# An antibody Fv against a fungal oxidoreductase

A lysine projects from a helix amid the many acidic side chains of this site, which lies on an oxidoreductase from Eurotiomycetidae. All structures and outcomes described here were computed, and none came from experiment.

Target: MADSPVWFITGASSGFGTALAEAALKAGNRVIATARNVEKARRELPQIEALGGEWLQLDVTASDVGEKVQRVVQEYGKIDVAINNAGYSLIGAMEDMRYFC

Starting Fv: VH: EVQLQESGPSLVKPSQTLSLTCSVTGDSITSHIRSWIRKFPGNKLEYMGYILNKGRIYYHPSLKSRISITRDTSKNQYYLQLNSVTTEDTATYYCARGTMEYWGQGTSVTVSS VL: DIVLTQSPATLSVTPGDSVSLSCRASQSVSDHLHWYQQKSHESPRLLIKYANERASGIPSRFSGSGSGTDFTLSINSVETEDFGMYFCQQVYTDSRTFGGGTKLEIK

H: and L: mark the heavy and light chains, each numbered sequentially, and target residues have no prefix. The lysine, K26, formed a salt bridge with L:D31 in the starting model. The light chain also covered helical residues E22, P46, Q47, A50 and L51, while the heavy chain met E49 and the loop at G52. Each mutant was made from the best design so far, called the template, and compared with it.

## 1. CDR-H2 and CDR-L3

H:K54→F/L:V91→K was predicted to destabilize the complex severely. H:K54 had only grazed E75, and L:V91 had only grazed A50. The mutant could not be placed reliably on the target, and such faint contacts did not explain why.

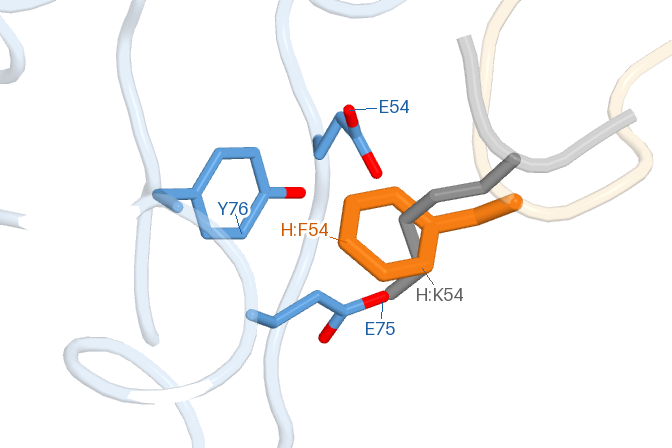
H:K54→F laid onto the template's pose near E54, E75 and Y76, with the old side chain gray, the new one orange and target residues blue. Dashes in these pictures mark polar contacts in a single prediction; only those that persist from model to model count as bonds in the text.

## 2. CDR-L1 and CDR-L3

With L:D31→S/L:R96→M, computed binding fell sharply. L:D31 had paired with K26, and L:R96 had donated a hydrogen bond to the A50 backbone. Serine lacks the charge for the first role and methionine the donor for the second, but no dependable model emerged to show which mattered.

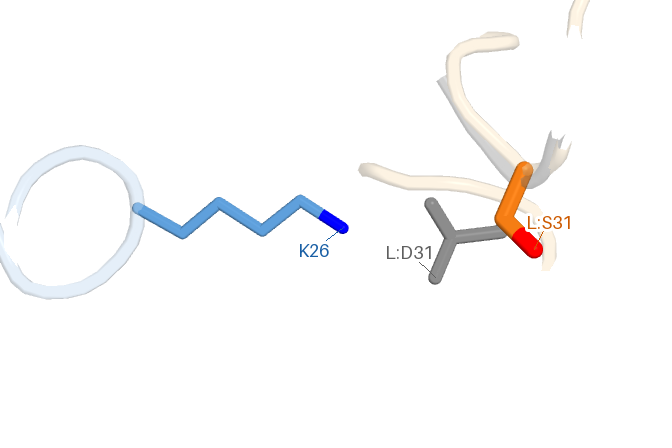
L:D31→S laid onto the template's pose beside K26.

## 3. CDR-H2 and CDR-L3

H:Y50→F/L:Y92→L came out far behind in the prediction. H:Y50 had only brushed E49, whereas L:Y92 had rested on P46 and Q47, with a main-chain hydrogen bond to Q47. Aromatic rings stack well against proline, so losing this ring was a plausible cause, although the mutant's position remained uncertain.

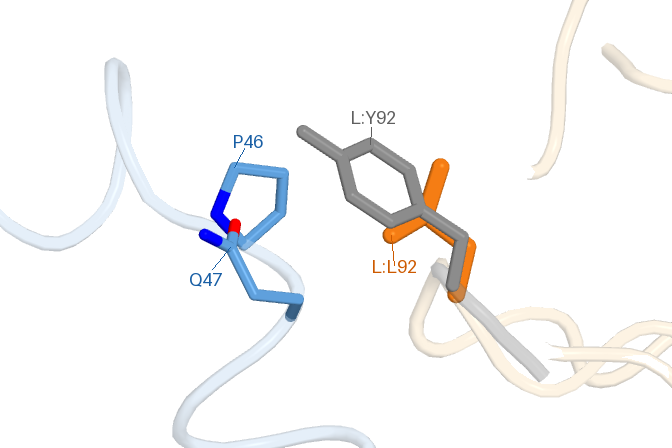
L:Y92→L with P46 and Q47.

## 4. CDR-H1 and CDR-H3

H:S31→N/H:G98→N was predicted to be beneficial. H:S31 had made only marginal contact with the target's R30, while the longer asparagine hydrogen-bonded to the backbone of S4 in the N-terminal loop. Position H:98 had no lasting contact before or after. The new bond was the visible gain, though an indirect effect of H:N98 remained possible. This mutant became the template.

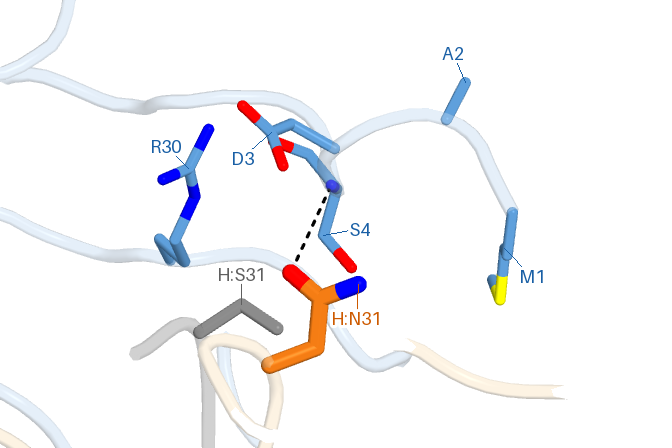
H:S31→N with M1, A2, D3, S4 and the target's R30.

## 5. CDR-H2

Computed binding dropped steeply with H:N53→L/H:R56→W. H:N53 had hydrogen-bonded to E54, and H:R56 had lain along E49 while bonding to the backbones of E49 and G53. No reliable placement was found for the mutant. Two hydrophobic replacements probably suited this acidic patch poorly.

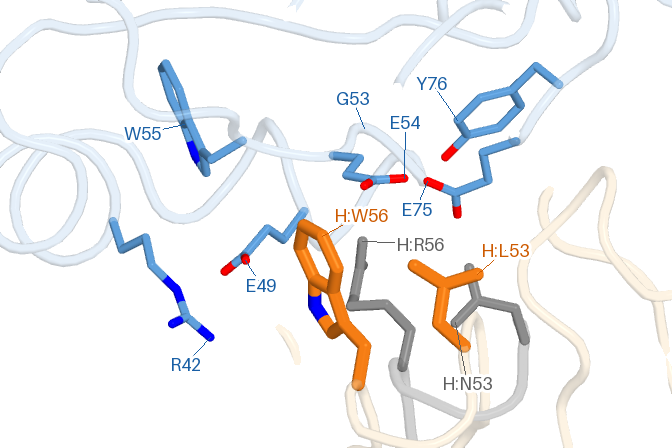
H:N53→L/H:R56→W with target residues including E49, G53 and E54.

## 6. CDR-H2 and CDR-L2

H:R56→L/L:Y50→F was predicted to be strongly deleterious. Leucine made none of the arginine's backbone hydrogen bonds and scarcely reached E49, whereas L:F50 still lay against K26 and L51 as tyrosine had. Elsewhere, L:H32 lost its bond to E22 and L:Y92 its packing on P46. The loss of arginine seemed the likelier cause.

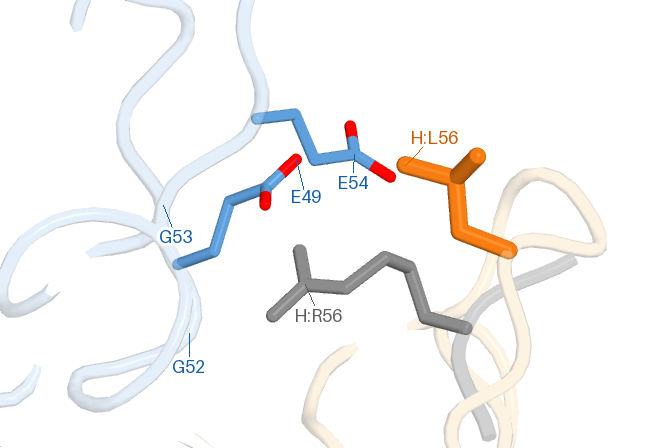
H:R56→L with E49, G52, G53 and E54.

## 7. CDR-H1 and CDR-H2

H:N31→M/H:R56→K finished well behind the template in the prediction. Methionine traded the hydrogen bond to S4 for packing against D3 and the target's R30. Lysine formed a salt bridge with E49 but lost the arginine's packing and backbone bonds. Keeping the positive charge thus did not rescue this pair, though either mutation could have been responsible.

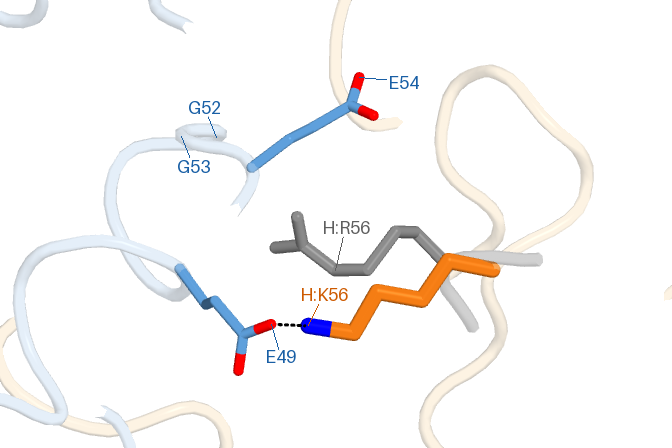
H:R56→K with E49, G52, G53 and E54.

## 8. CDR-H1 and CDR-L3

Computed binding went down with H:D27→V/L:T93→P. The faint contact of H:D27 with M1 vanished, while proline added Q47 to the threonine's contact with P46. The Fv also shifted. H:I33 gained packing on A50 and H:K54 on E54, H:L52 moved from G52 to E49, and H:R56 lost its E49 packing and G53 bond. Proline's rigid backbone may have prompted this rearrangement.

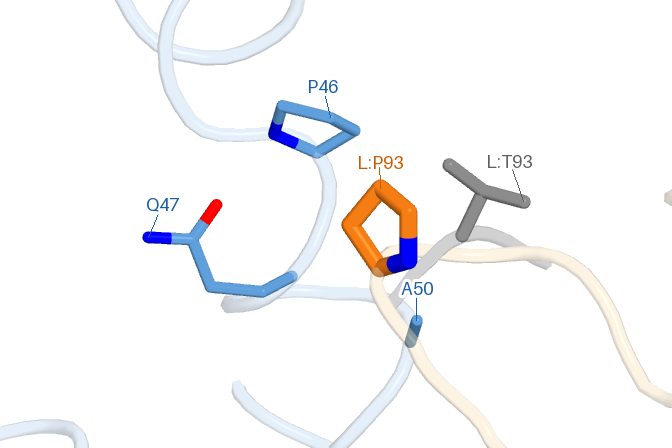
L:T93→P with P46, Q47 and A50.

## 9. CDR-H1 and CDR-L2

H:G26→R/L:Y50→E was predicted to destabilize the complex greatly. Arginine, like glycine before it, only skimmed M1. L:E50 formed a salt bridge with K26 but gave up the tyrosine's contact with L51. L:H32 also lost its packing on K26 and L51, while H:N31 drew closer to D3 and S4. An exposed ion pair may have been poor compensation for a ring covering leucine, although removing the glycine could also have strained CDR-H1.

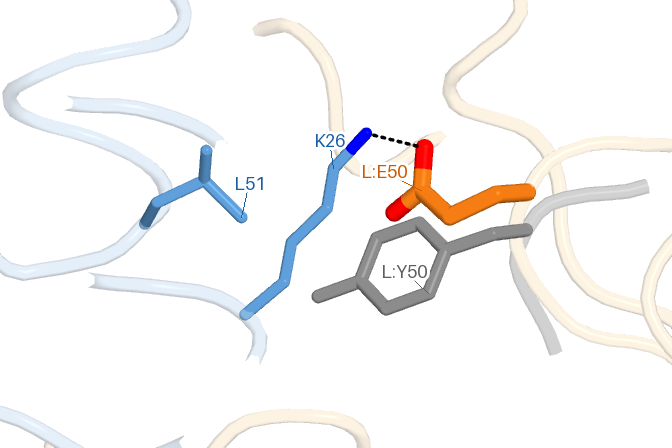
L:Y50→E with K26 and L51.

## 10. CDR-H1 and CDR-L1

H:N31→H/L:H32→F was predicted to be neutral. H:H31 replaced the bond to S4 with one to D3, and packed against D3 and the target's R30. L:F32 kept the contacts with K26, Q47 and L51, and touched E22 instead of hydrogen-bonding to it. Each replacement apparently kept what was useful, a polar group in one case and a flat ring in the other.

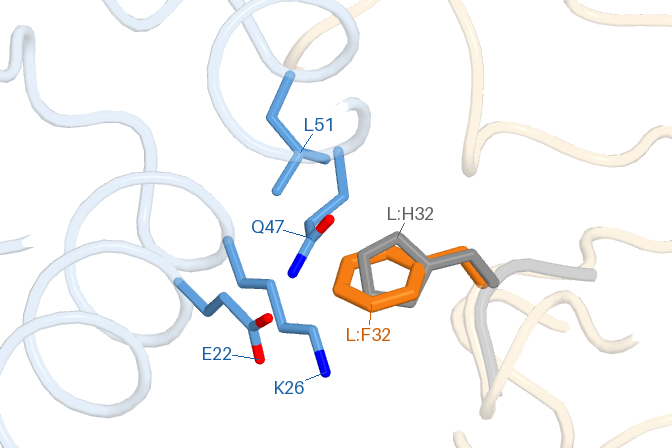
L:H32→F with E22, K26, Q47 and L51.

## 11. CDR-H3 and CDR-L3

H:T99→L/L:R96→K came out ahead in the prediction. Lysine preserved the hydrogen bond to the A50 backbone and added packing on that residue, suggesting a snugger fit for the slimmer donor. Position H:99 merely exchanged a glancing contact with G28 for one with K26. Elsewhere, H:N31 gained packing on D3 and H:R56 a salt bridge with E54. Both mutations entered the template, their separate contributions unknown.

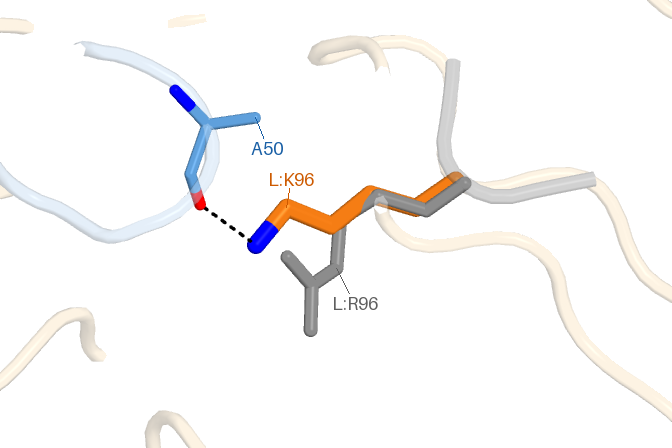
L:R96→K with A50.

## 12. CDR-H1 and CDR-H2

H:N31→S/H:R56→Y was predicted to be highly deleterious. The return to serine removed the packing on D3 and S4 and the hydrogen bonds to S4. Tyrosine still lay against E49, but without the backbone bonds or the salt bridge to E54. Both mutations gave up polar contacts, and both may have contributed.

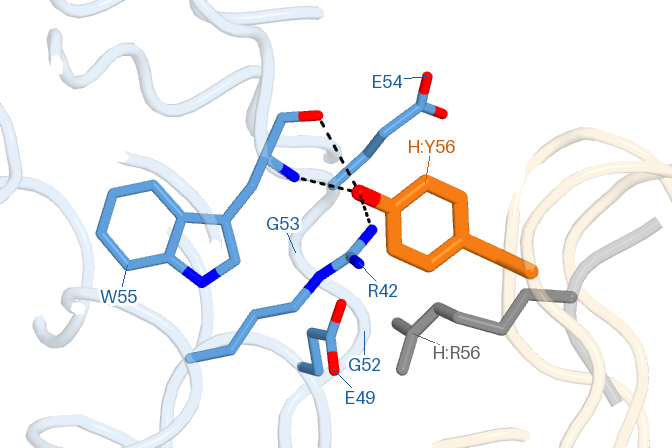
H:R56→Y with target residues including E49, G53 and E54.

## 13. CDR-H1 and CDR-H2

H:I33→A/H:Y58→F lowered computed binding substantially. Alanine hardly reached G52, which isoleucine had covered, and neither ring at H:58 engaged the target steadily. H:L52 gained packing on E49, and H:N53 and H:K54 gained main-chain bonds to E54, but H:R56 lost its bonds to E49, G53 and E54. Since glycine offers no side chain, the binder probably had to supply the bulk here.

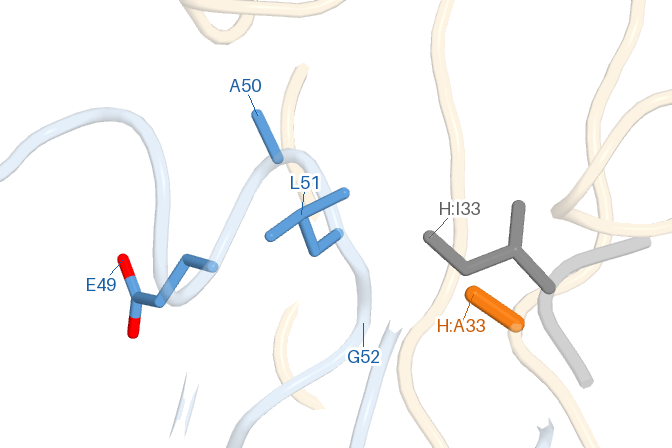
H:I33→A with E49, A50, L51 and G52.

## 14. CDR-H1 and CDR-L1

H:T30→S/L:D31→N left computed binding essentially unchanged. Yet the H:T30 hydrogen bond to D3 disappeared, as did the salt bridges from L:D31 to K26 and from H:R56 to E54. These contacts therefore seemed dispensable. By inference, L:R96→M became the stronger suspect in mutant 2.

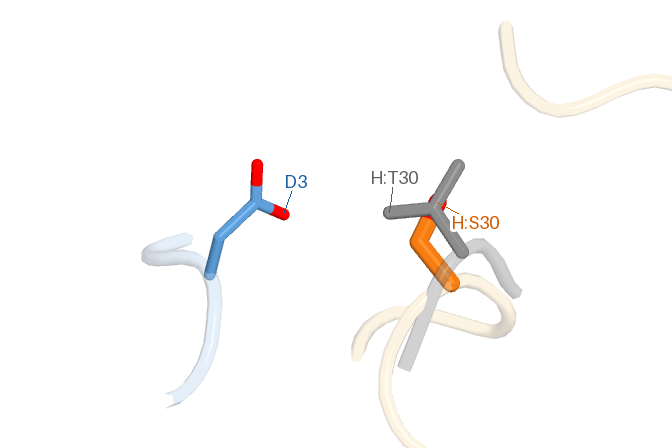
H:T30→S with D3.

## 15. CDR-L3

L:Y92→V/L:T93→F was predicted to destabilize the complex markedly. Valine kept the packing and main-chain bond with Q47 but lost P46, which L:F93 touched as threonine had. In the heavy chain, H:N53 gained a bond to E54 and H:R56 switched its salt bridge from E54 to E49. As in mutant 3, the result suggested a need for the ring at L:92, though the neighboring phenylalanine may have shared the blame.

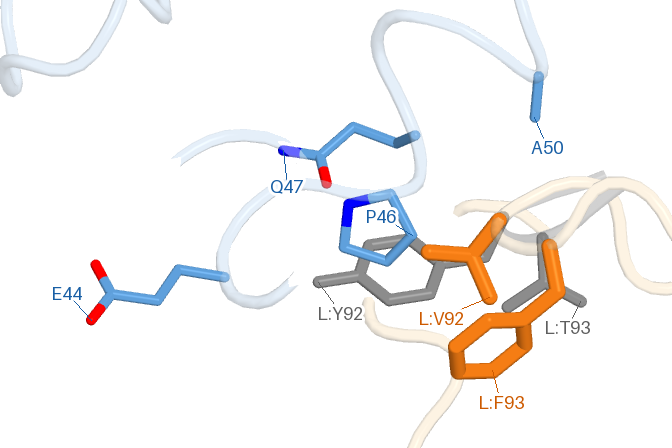
L:Y92→V/L:T93→F with E44, P46, Q47 and A50.

## 16. CDR-H2 and CDR-L1

Computed binding went up with H:G55→R/L:S30→R. Neither original residue had held a steady contact. H:R55 now formed salt bridges with E54 and E75 and a hydrogen bond with Y76, while L:R30 paired with E22. H:R56 exchanged its backbone bonds and E54 bridge for a bridge to E49, H:N53 bonded to E54, and framework residue H:N76 packed against M1. Long, cationic side chains reaching the flanking glutamates plausibly explained the gain. The pair was carried forward.

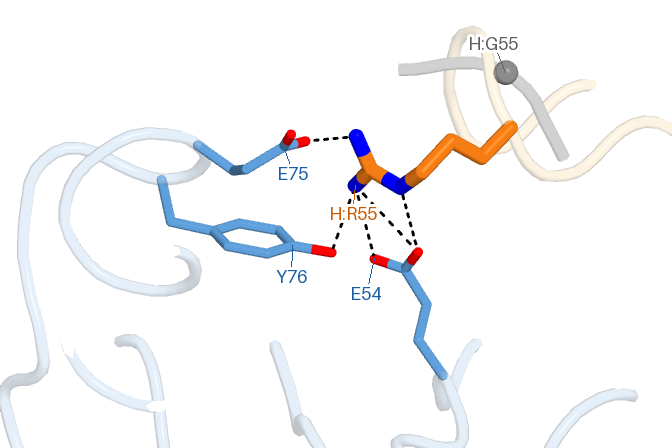
H:G55→R with E54, E75 and Y76.

## 17. CDR-H1 and CDR-L1

H:R34→W/L:H32→F made no appreciable difference in the prediction. Neither residue at H:34 engaged the target steadily. L:H32 had by now packed only against Q47, and phenylalanine extended this to K26 and L51. As in mutant 10, the larger ring was tolerated without evident benefit.

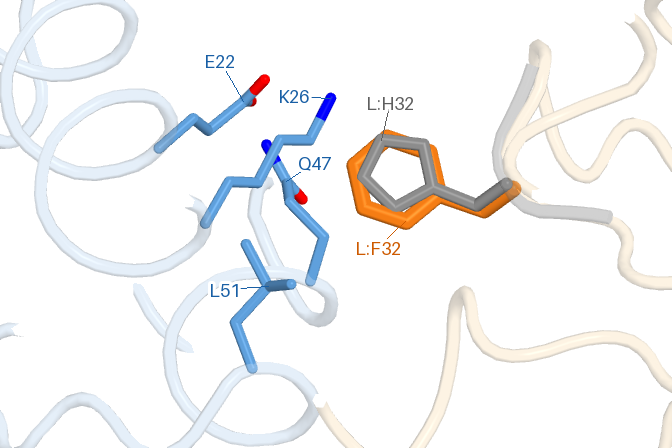
L:H32→F with E22, K26, Q47 and L51.

## The resulting design

Mutant 16 was the best overall, far ahead of the starting Fv in the prediction and with a confidently modelled interface. It carried H:S31→N/H:G55→R/H:G98→N/H:T99→L/L:S30→R/L:R96→K.

Final Fv: VH: EVQLQESGPSLVKPSQTLSLTCSVTGDSITNHIRSWIRKFPGNKLEYMGYILNKRRIYYHPSLKSRISITRDTSKNQYYLQLNSVTTEDTATYYCARNLMEYWGQGTSVTVSS VL: DIVLTQSPATLSVTPGDSVSLSCRASQSVRDHLHWYQQKSHESPRLLIKYANERASGIPSRFSGSGSGTDFTLSINSVETEDFGMYFCQQVYTDSKTFGGGTKLEIK

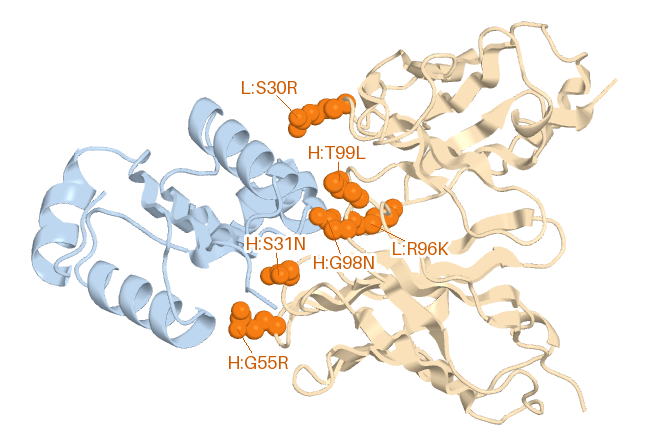
The whole final complex, with the target pale blue, the binder pale orange and side chains that differ from the start as orange spheres.

## What the predictions favored

Because mutations came in pairs, these preferences remained inferences.

The predictions favored positive charge facing the target's glutamates: arginine at H:55 for E54 and E75, at H:56 for E49, and at L:30 for E22. Every mutant that replaced H:R56 fell far behind, even with lysine. Hydrogen bonding suited H:31 at the N-terminal loop, through asparagine or histidine, and L:96 at the A50 backbone, through lysine or arginine.

The flatter surfaces favored bulk: isoleucine at H:33 over G52, tyrosine at L:92 over P46 and Q47, tyrosine at L:50 beside K26, and either histidine or phenylalanine at L:32.

The changes to avoid were hydrophobic replacements facing the acidic patch, smaller side chains at H:33 or L:92, loss of the donor at L:96, and possibly proline at L:93. Despite its prominence, K26 did not appear to need an acidic partner, since one salt bridge to it was lost without predicted cost and another was added without predicted gain.